User: The target is an antibiotic biosynthesis monooxygenase from Cytophagales, and its sequence is MSIQVFTVASLEAKEGKLEELKQILVGLAEKTRQEKGNIEYLIIEDPSKPHSLFSIEKWENEEAESKHWKTPHLKDTLAKAEGLLAGEPTMHINKGNLLF
The parent sequence, a 93-residue minibinder, is SVISYEEEIVEDGPNSTARFTVAGALATVTAVIAGGVATLTLTDAAGNVVDTRTATRKEDGEEVSFDRQVAMARMRALFMLQEERERLERERQ

Co-folded model of the target and the binder:
Amino acid sequence: MSIQVFTVASLEAKEGKLEELKQILVGLAEKTRQEKGNIEYLIIEDPSKPHSLFSIEKWENEEAESKHWKTPHLKDTLAKAEGLLAGEPTMHINKGNLLF
Amino acid sequence: SVISYEEEIVEDGPNSTARFTVAGALATVTAVIAGGVATLTLTDAAGNVVDTRTATRKEDGEEVSFDRQVAMARMRALFMLQEERERLERERQ
């Protein structure tokens, strides 16, 4: 089995920009789920953090995750998000074999 | 807003490098990614270095891909330009 990649990202929206950020991230997720090697790409919100959105991602291997960062839809999303984010996203990554 | 963006990427496996320049109306960021280190330099309109930031290819102790590092550096450059634009606009008031 190849080493899988698990990522959680946190994105904080500027005041008044949360709904626009949601639409952009949902659009990103829809295209990302069509990528070869994307196993999961969820966009969630946490009611205790009302200005933030989160992605929960699973990639079949490191090659798939690496290619994701070169896709047109990711580049387009990053360009659009620049004016919507209160700061740089935070990201946490783990690489390993799924046990369950 | 960004006026120009130029990049050069040389893929060479573990020795991959990238250089890019993101120019705004009031400042420019130049980034060099080599040897697993991204270095971003913010230069004002007069040519003075205003800020320099560095990052390695590790997030929470995990090595990230070169492509992810380049993408994150691009985003950081955009934020550096935005922060500088906002700072200068506040000073004009």
Where does the binder sit, and how firm is the evidence?

Reply: Everything said here about structure or binding is computed; none of it has been measured. The modelled site joins a target helix (Glu62 to Ala81), the loop after it (Glu82 to Pro89), a neighbouring strand (Met91 to Lys95) and Lys14. It mixes acids, lysines and greasy residues such as Trp69 and Leu78. The binder covers it mostly with one long helix, starting near residue 67.

User: Could you give me your best estimate of whether glutamate 59 to arginine, aspartate 60 to glutamate and arginine 76 to leucine together strengthen, weaken or preserve binding?

Reply: In the parent sequence, the binder's Arg76 pairs with the target's Glu88, while Glu59 and Asp60 hold no steady contact. The candidate weakens binding greatly, by this estimate, and the parent sequence stays. The prediction settles on no reliable pose, so new contacts can't be read. Leucine's lack of charge opposite Glu88 may contribute.

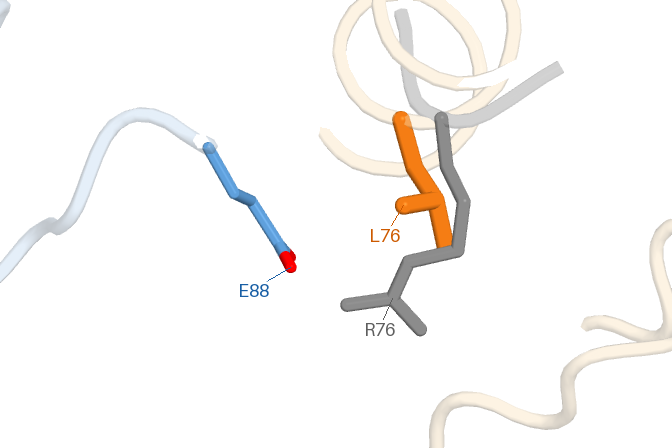
Arginine 76 to leucine, with the old side chain gray, the new one orange and the target's Glu88 blue. Dashes in these pictures mark polar contacts in a single prediction; the text follows the consensus of the predictions, so the two can differ.

User: Is the binder a worse one after glutamate 62 to arginine, methionine 75 to glutamate and glutamine 82 to leucine?

Reply: Binder Met75 rests on target Pro89, Gln82 lies against target Glu82, and Glu62 only grazes Ile93. Yes, it is predicted to bind much worse, so the parent sequence is kept. Again the model finds no dependable pose. One likely factor is the charge that glutamate 75 brings to a greasy spot.

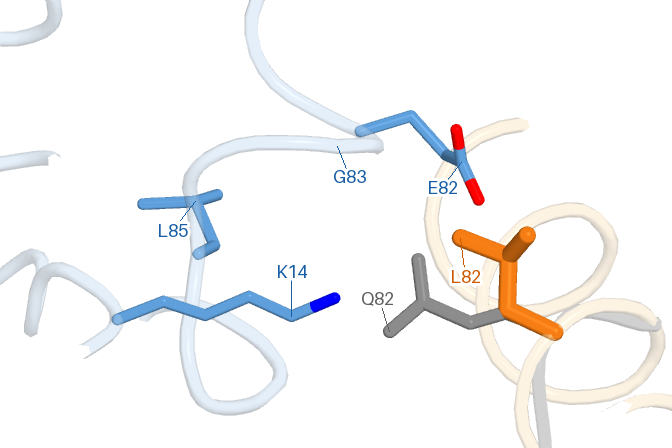
Glutamine 82 to leucine, laid onto the earlier design's pose, near the target's Lys14, Glu82, Gly83 and Leu85.

User: I wonder if you could help me understand the effect of glutamate 11 to alanine, glutamate 59 to arginine and methionine 72 to arginine on recognition.

Reply: Only Glu11 has a steady partner among these, a salt bridge to the target's Lys70. Computed recognition suffers badly, and the parent sequence is unchanged. No trustworthy placement emerges. Alanine can't pair with Lys70, which may matter, but the three substitutions aren't separated.

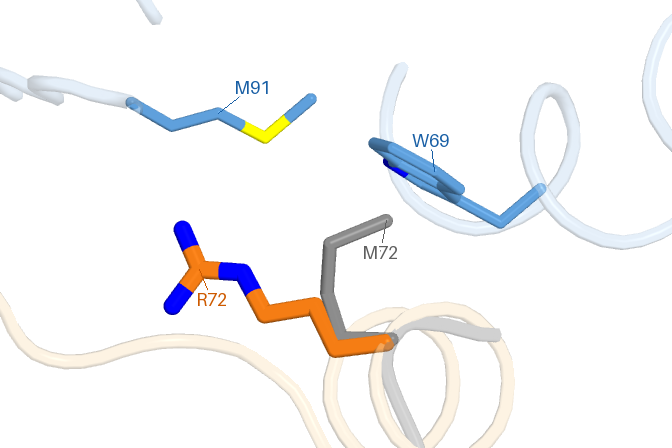
Methionine 72 to arginine, laid onto the earlier design's pose, near the target's Trp69 and Met91.

User: Statement: serine 65 to phenylalanine with arginine 68 to tyrosine would impair recognition of the target. True?

Reply: Ser65 has no steady contact, whereas Arg68 forms a salt bridge with target Glu65. True; recognition is predicted to be strongly impaired, and the parent sequence stands. The model can't place this binder with confidence. Tyrosine has no positive charge to offer Glu65, a plausible part of the loss.

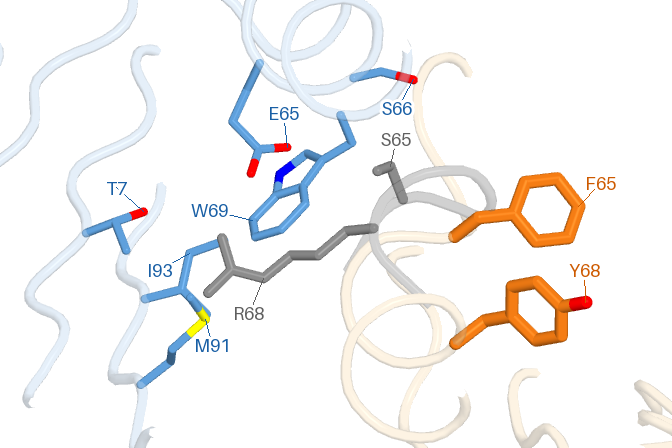
Serine 65 to phenylalanine and arginine 68 to tyrosine, laid onto the earlier design's pose, near the target's Glu65, Trp69 and Ile93.

User: Do aspartate 60 to glycine and glutamine 82 to glutamate strengthen, weaken or preserve binding?

Reply: Asp60 has no steady contact in this parent sequence, and Gln82 lies against target Glu82. The pair weakens binding, by this estimate, though less drastically than the candidates so far; the parent sequence remains. Glycine 60 still touches nothing steadily. Glutamate 82 gains a salt bridge to Lys14, but a second acid near target Glu82 may be unwelcome.

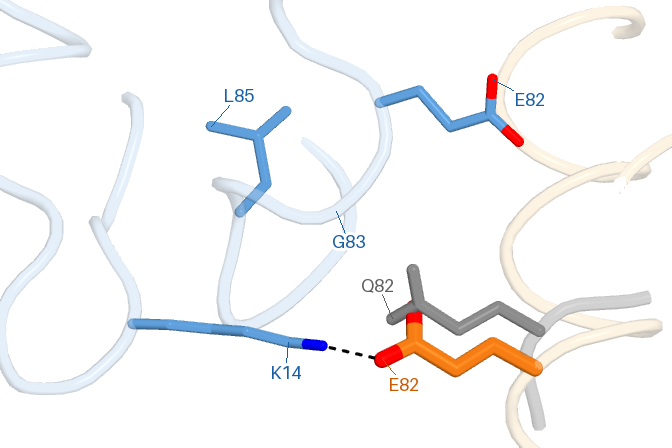
Glutamine 82 to glutamate, near the target's Lys14, Glu82, Gly83 and Leu85.

User: What about glutamate 59 to histidine with glutamine 82 to histidine: is that a worse binder?

Reply: Glu59 is without a steady partner, and Gln82 packs against target Glu82 as before. Yes, the candidate is predicted to bind far worse, and the parent sequence carries on. No pose is reliable enough to interpret, so the contacts offer no explanation.

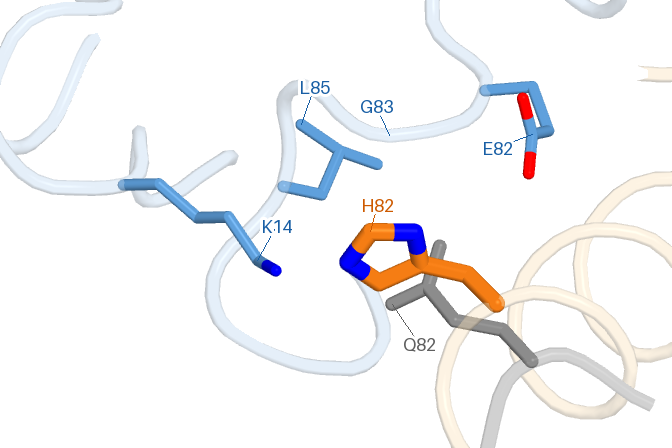
Glutamine 82 to histidine, near the target's Lys14, Glu82, Gly83 and Leu85.

User: How do alanine 71 to glycine and glutamate 86 to aspartate affect recognition?

Reply: Ala71 sits against target Trp69, and Glu86 pairs with Lys14. Predicted recognition improves greatly, so this candidate becomes the parent sequence. Glycine 71 makes only slight contact with Trp69 and Leu78, while aspartate 86 keeps the Lys14 salt bridge. Elsewhere, binder Glu62 now pairs with Lys95. The smaller residue may let the helix settle better, but the two substitutions can't be credited separately.

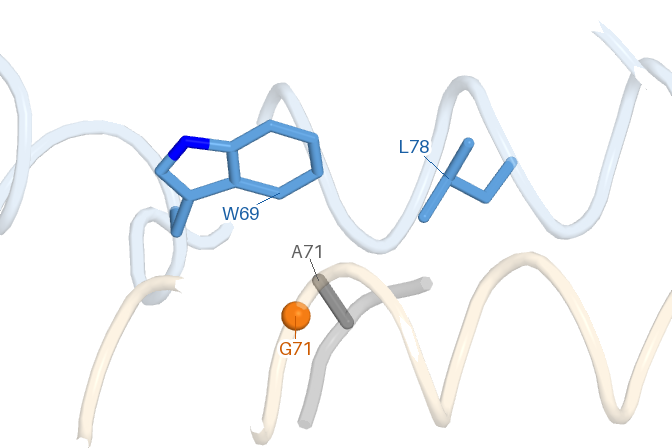
Alanine 71 to glycine, near the target's Trp69 and Leu78.

User: Statement: glutamate 7 to arginine with methionine 75 to phenylalanine would impair recognition. True?

Reply: Glu7 now forms a salt bridge with target Lys75, and Met75 packs on Leu78 and Pro89. Not true; recognition is predicted to stay about the same, and the parent sequence is retained. Arginine 7 loses its partner, but phenylalanine 75 keeps both greasy contacts and adds Leu85. Binder Asp60 also picks up a hydrogen bond to His92, so gains may offset losses.

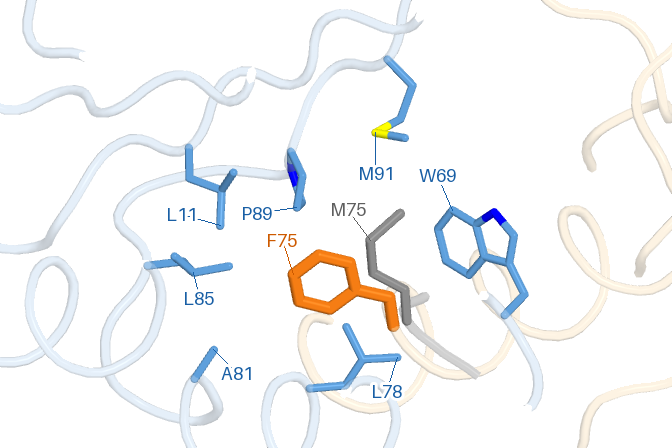
Methionine 75 to phenylalanine, near the target's Leu78, Leu85, Pro89 and Met91.

User: Would glutamate 6 to aspartate, lysine 58 to glutamate and glutamate 84 to tyrosine strengthen, weaken or preserve binding?

Reply: None of the three old residues touches the target steadily. Together they strengthen binding, by this estimate, and the candidate becomes the parent sequence. The new residues don't touch it either. Contacts shift elsewhere: Arg53 pairs with Glu88 and Asp60 bonds to His92, while Glu62 loses its salt bridge to Lys95. Why that is better overall isn't clear from the contacts.

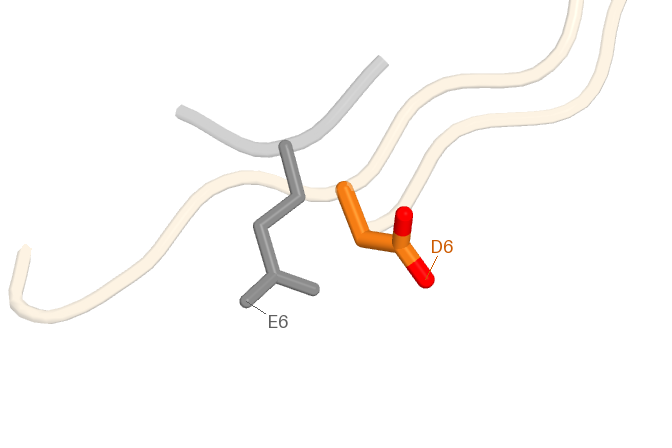
Glutamate 6 to aspartate, with no target residue close enough to be drawn.

User: Is it a worse binder after aspartate 67 to arginine, arginine 68 to methionine and leucine 78 to histidine?

Reply: Asp67 contacts Ser66 and pairs with Lys70. Arg68 pairs with Glu65, hydrogen-bonds to Thr7 and packs on Trp69 and Ile93. Binder Leu78 meets target Leu78 and Glu82. Yes, it is predicted to bind much worse, and the parent sequence holds. Arginine 67 now faces Lys70, like charge to like, and methionine 68 keeps the packing but not the salt bridge. Histidine 78 does gain a hydrogen bond to Glu82. The charge changes are the likelier culprits.

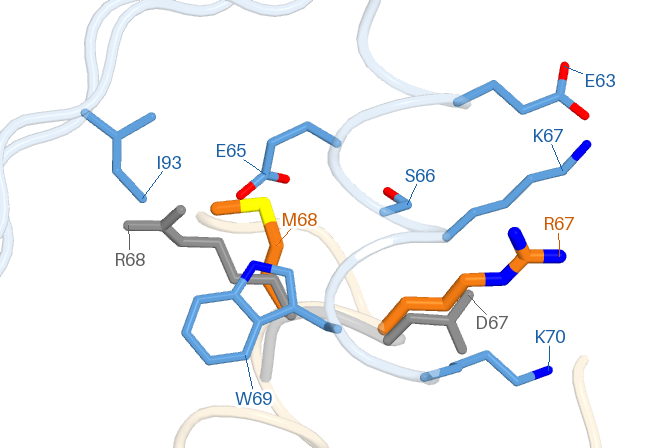
Aspartate 67 to arginine and arginine 68 to methionine, near the target's Glu65, Ser66, Trp69 and Lys70.

User: What do arginine 68 to phenylalanine and arginine 74 to tryptophan do to recognition?

Reply: Arg68 has the contacts just described; Arg74 sits uncomfortably near target Lys75, both positive. Computed recognition suffers severely, leaving the parent sequence in place. Phenylalanine 68 packs on Trp69, Met91 and Ile93, and tryptophan 74 on Lys75 and Leu78. Greasy contact is plentiful, so the missing charge opposite Glu65 is a reasonable suspect.

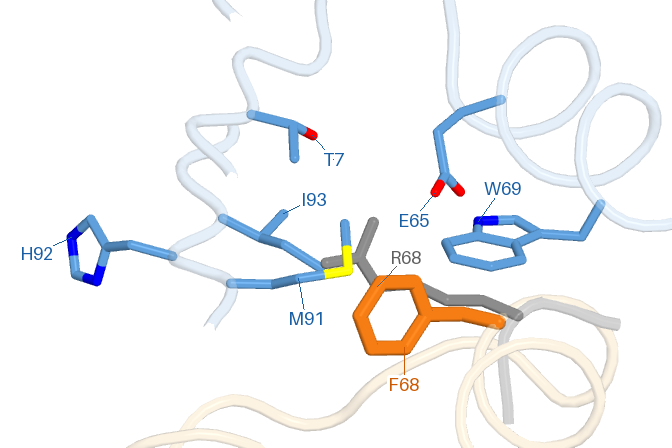
Arginine 68 to phenylalanine, near the target's Glu65, Trp69, Met91 and Ile93.

User: Statement: aspartate 60 to glutamate, arginine 76 to leucine and aspartate 86 to glutamine would impair recognition. True?

Reply: Asp60 now hydrogen-bonds to His92 and to the backbone of Ile93, Arg76 pairs with Glu88, and Asp86 with Lys14. True; recognition is predicted to be heavily impaired, and the parent sequence persists. No pose can be trusted. Two of the substitutions remove charges that had opposite partners, which probably hurts.

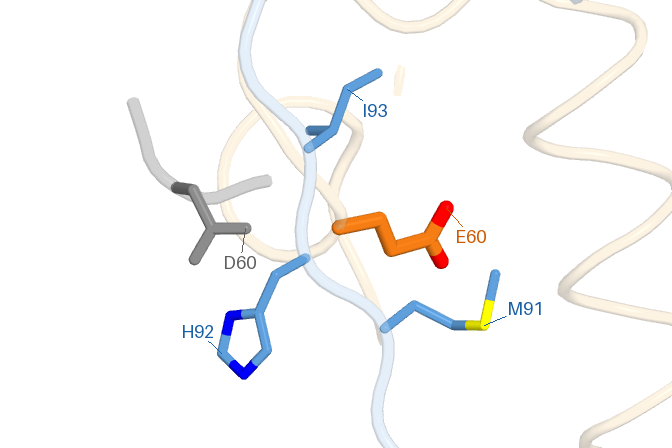
Aspartate 60 to glutamate, laid onto the earlier design's pose, near the target's Met91, His92 and Ile93.

User: Do aspartate 67 to histidine, arginine 68 to glutamine and leucine 78 to alanine strengthen, weaken or preserve binding?

Reply: The old residues are the Lys70 partner, the Glu65 partner and the leucine against target Leu78 and Glu82. The set weakens binding greatly, by this estimate; the parent sequence is not replaced. Histidine 67 has no steady contact, glutamine 68 keeps only Ile93, and alanine 78 just brushes Leu78. Lost charge pairing and lost bulk are both plausible causes.

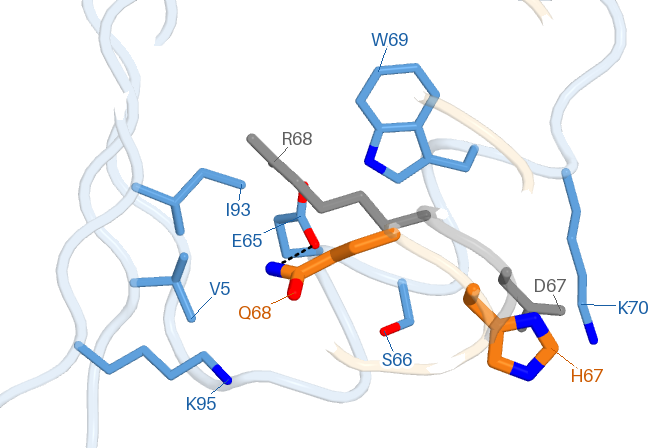
Aspartate 67 to histidine and arginine 68 to glutamine, near the target's Glu65, Ser66, Trp69, Lys70 and Ile93.

User: Is the binder worse after glutamate 62 to aspartate and glycine 71 to phenylalanine?

Reply: Glu62 packs on Ile93 and Lys95, and Gly71 lightly meets Trp69 and Leu78. Yes, it is predicted to bind far worse, so the parent sequence survives. Phenylalanine 71 packs on Trp69, Leu74 and Leu78, yet aspartate 62 loses its contacts, as do Arg53 and Asp60 elsewhere. Phenylalanine's bulk may push the helix away.

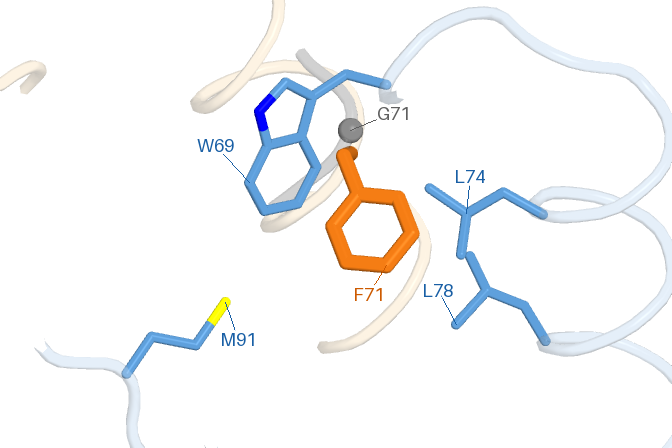
Glycine 71 to phenylalanine, near the target's Trp69, Leu74, Leu78 and Met91.

User: How is recognition affected by aspartate 60 to tyrosine, methionine 75 to valine and phenylalanine 79 to arginine?

Reply: Asp60 bonds to His92 and the Ile93 backbone, Met75 packs on Leu78 and Pro89, and Phe79 on Gly87 and Glu88. Predicted recognition suffers badly, and the parent sequence is not changed. Valine 75 keeps its contacts, and arginine 79 even adds a hydrogen bond to the Leu85 backbone. Tyrosine 60 hardly meets Met91, so losing aspartate's polar contacts may weigh most.

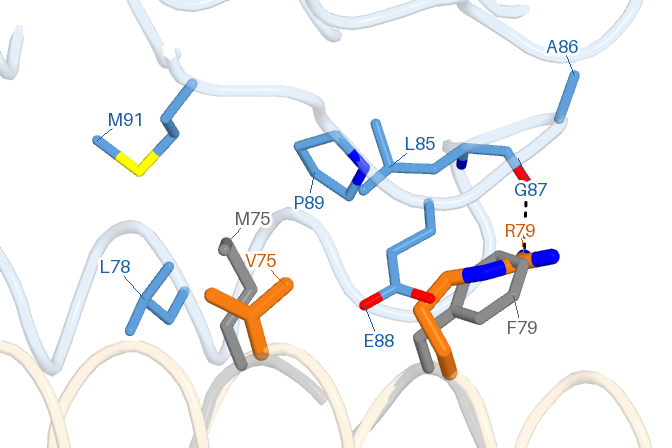
Methionine 75 to valine and phenylalanine 79 to arginine, near the target's Leu78, Leu85, Gly87, Glu88 and Pro89.

User: Statement: glutamine 69 to phenylalanine with arginine 74 to tyrosine would impair recognition. True?

Reply: Gln69 has no steady contact, and Arg74 still crowds Lys75 with like charge. Not true; recognition is predicted to improve, and this candidate becomes the parent sequence. Phenylalanine 69 still touches nothing steadily, while tyrosine 74 packs on Lys75 and Leu78. Relief of the charge clash is a likely reason, though Arg53 loses its salt bridge to Glu88.

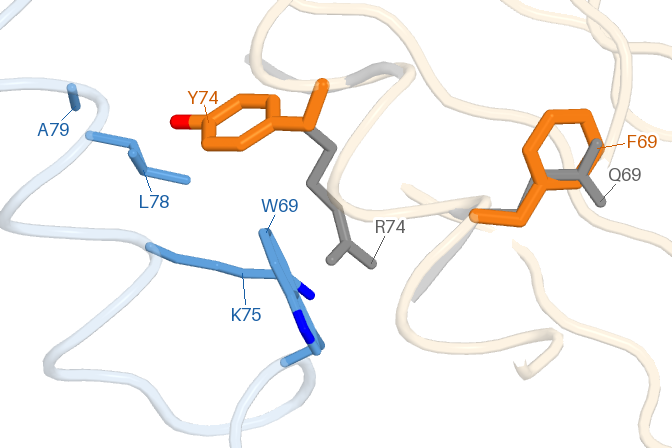
Glutamine 69 to phenylalanine and arginine 74 to tyrosine, near the target's Trp69, Lys75, Leu78 and Ala79.

User: And glutamate 62 to leucine, leucine 78 to methionine and phenylalanine 79 to isoleucine: stronger, weaker or the same?

Reply: Glu62 grazes Lys95, binder Leu78 packs on Leu78, Ala79 and Glu82, and Phe79 on Gly87 and Glu88. Weaker, by this estimate, and the parent sequence stays. Yet leucine 62 gains Ile93, methionine 78 keeps its contacts and isoleucine 79 adds Leu85. Glu7 loses its salt bridge to Lys75, but the contacts don't really explain the result.

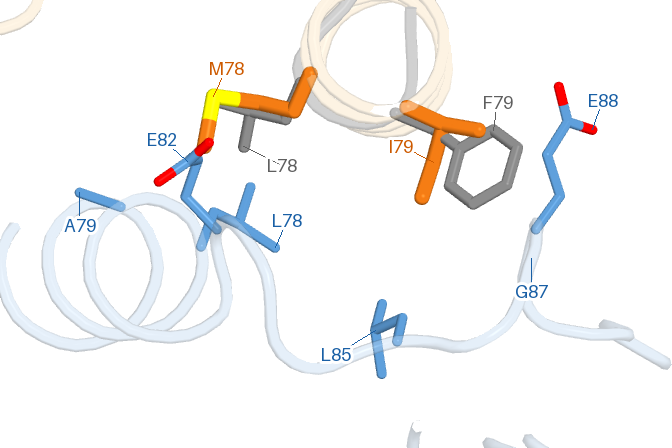
Leucine 78 to methionine and phenylalanine 79 to isoleucine, near the target's Leu78, Glu82, Leu85, Gly87 and Glu88.

User: Which sequence ends up best?

Reply: The one carrying phenylalanine 69 and tyrosine 74 on top of the two earlier improvements, predicted to be far better than the start: SVISYDEEIVEDGPNSTARFTVAGALATVTAVIAGGVATLTLTDAAGNVVDTRTATREEDGEEVSFDRFVGMAYMRALFMLQEYRDRLERERQ

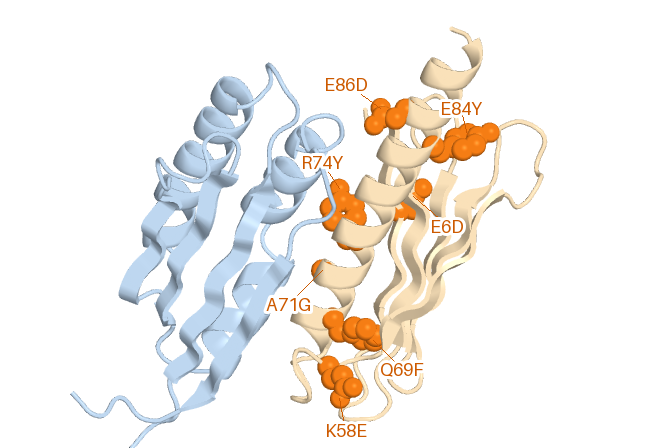
The whole final complex, target pale blue and binder pale orange, with side chains that differ from the start as orange spheres.

User: So what does this target want from a binder?

Reply: The predictions favor matched charges around a greasy centre. Position 68 wants arginine, facing Glu65 beside Trp69 and Ile93: tyrosine, methionine, phenylalanine and glutamine all came with large predicted losses. Position 67 wants an acid for Ser66 and Lys70, position 76 an arginine for Glu88, and positions 11 and 86 acids for Lys70 and Lys14. These losses came in combinations, so each position's share is uncertain.

Position 74 suits tyrosine better than a positive charge beside Lys75. Position 75 should stay greasy; methionine and phenylalanine look interchangeable, while glutamate sat in a failed set. Leucine 78 and phenylalanine 79 are sensible to keep, as is glutamine 82, whose three replacements all came with losses. Position 71 seems to favor glycine over bulk, and aspartate 60 is worth keeping once it reaches His92.

Avoid like charges face to face, and don't trade a salt bridge for greasy contact alone. Substitutions that never touch the target can still shift the prediction, for reasons the contacts don't show.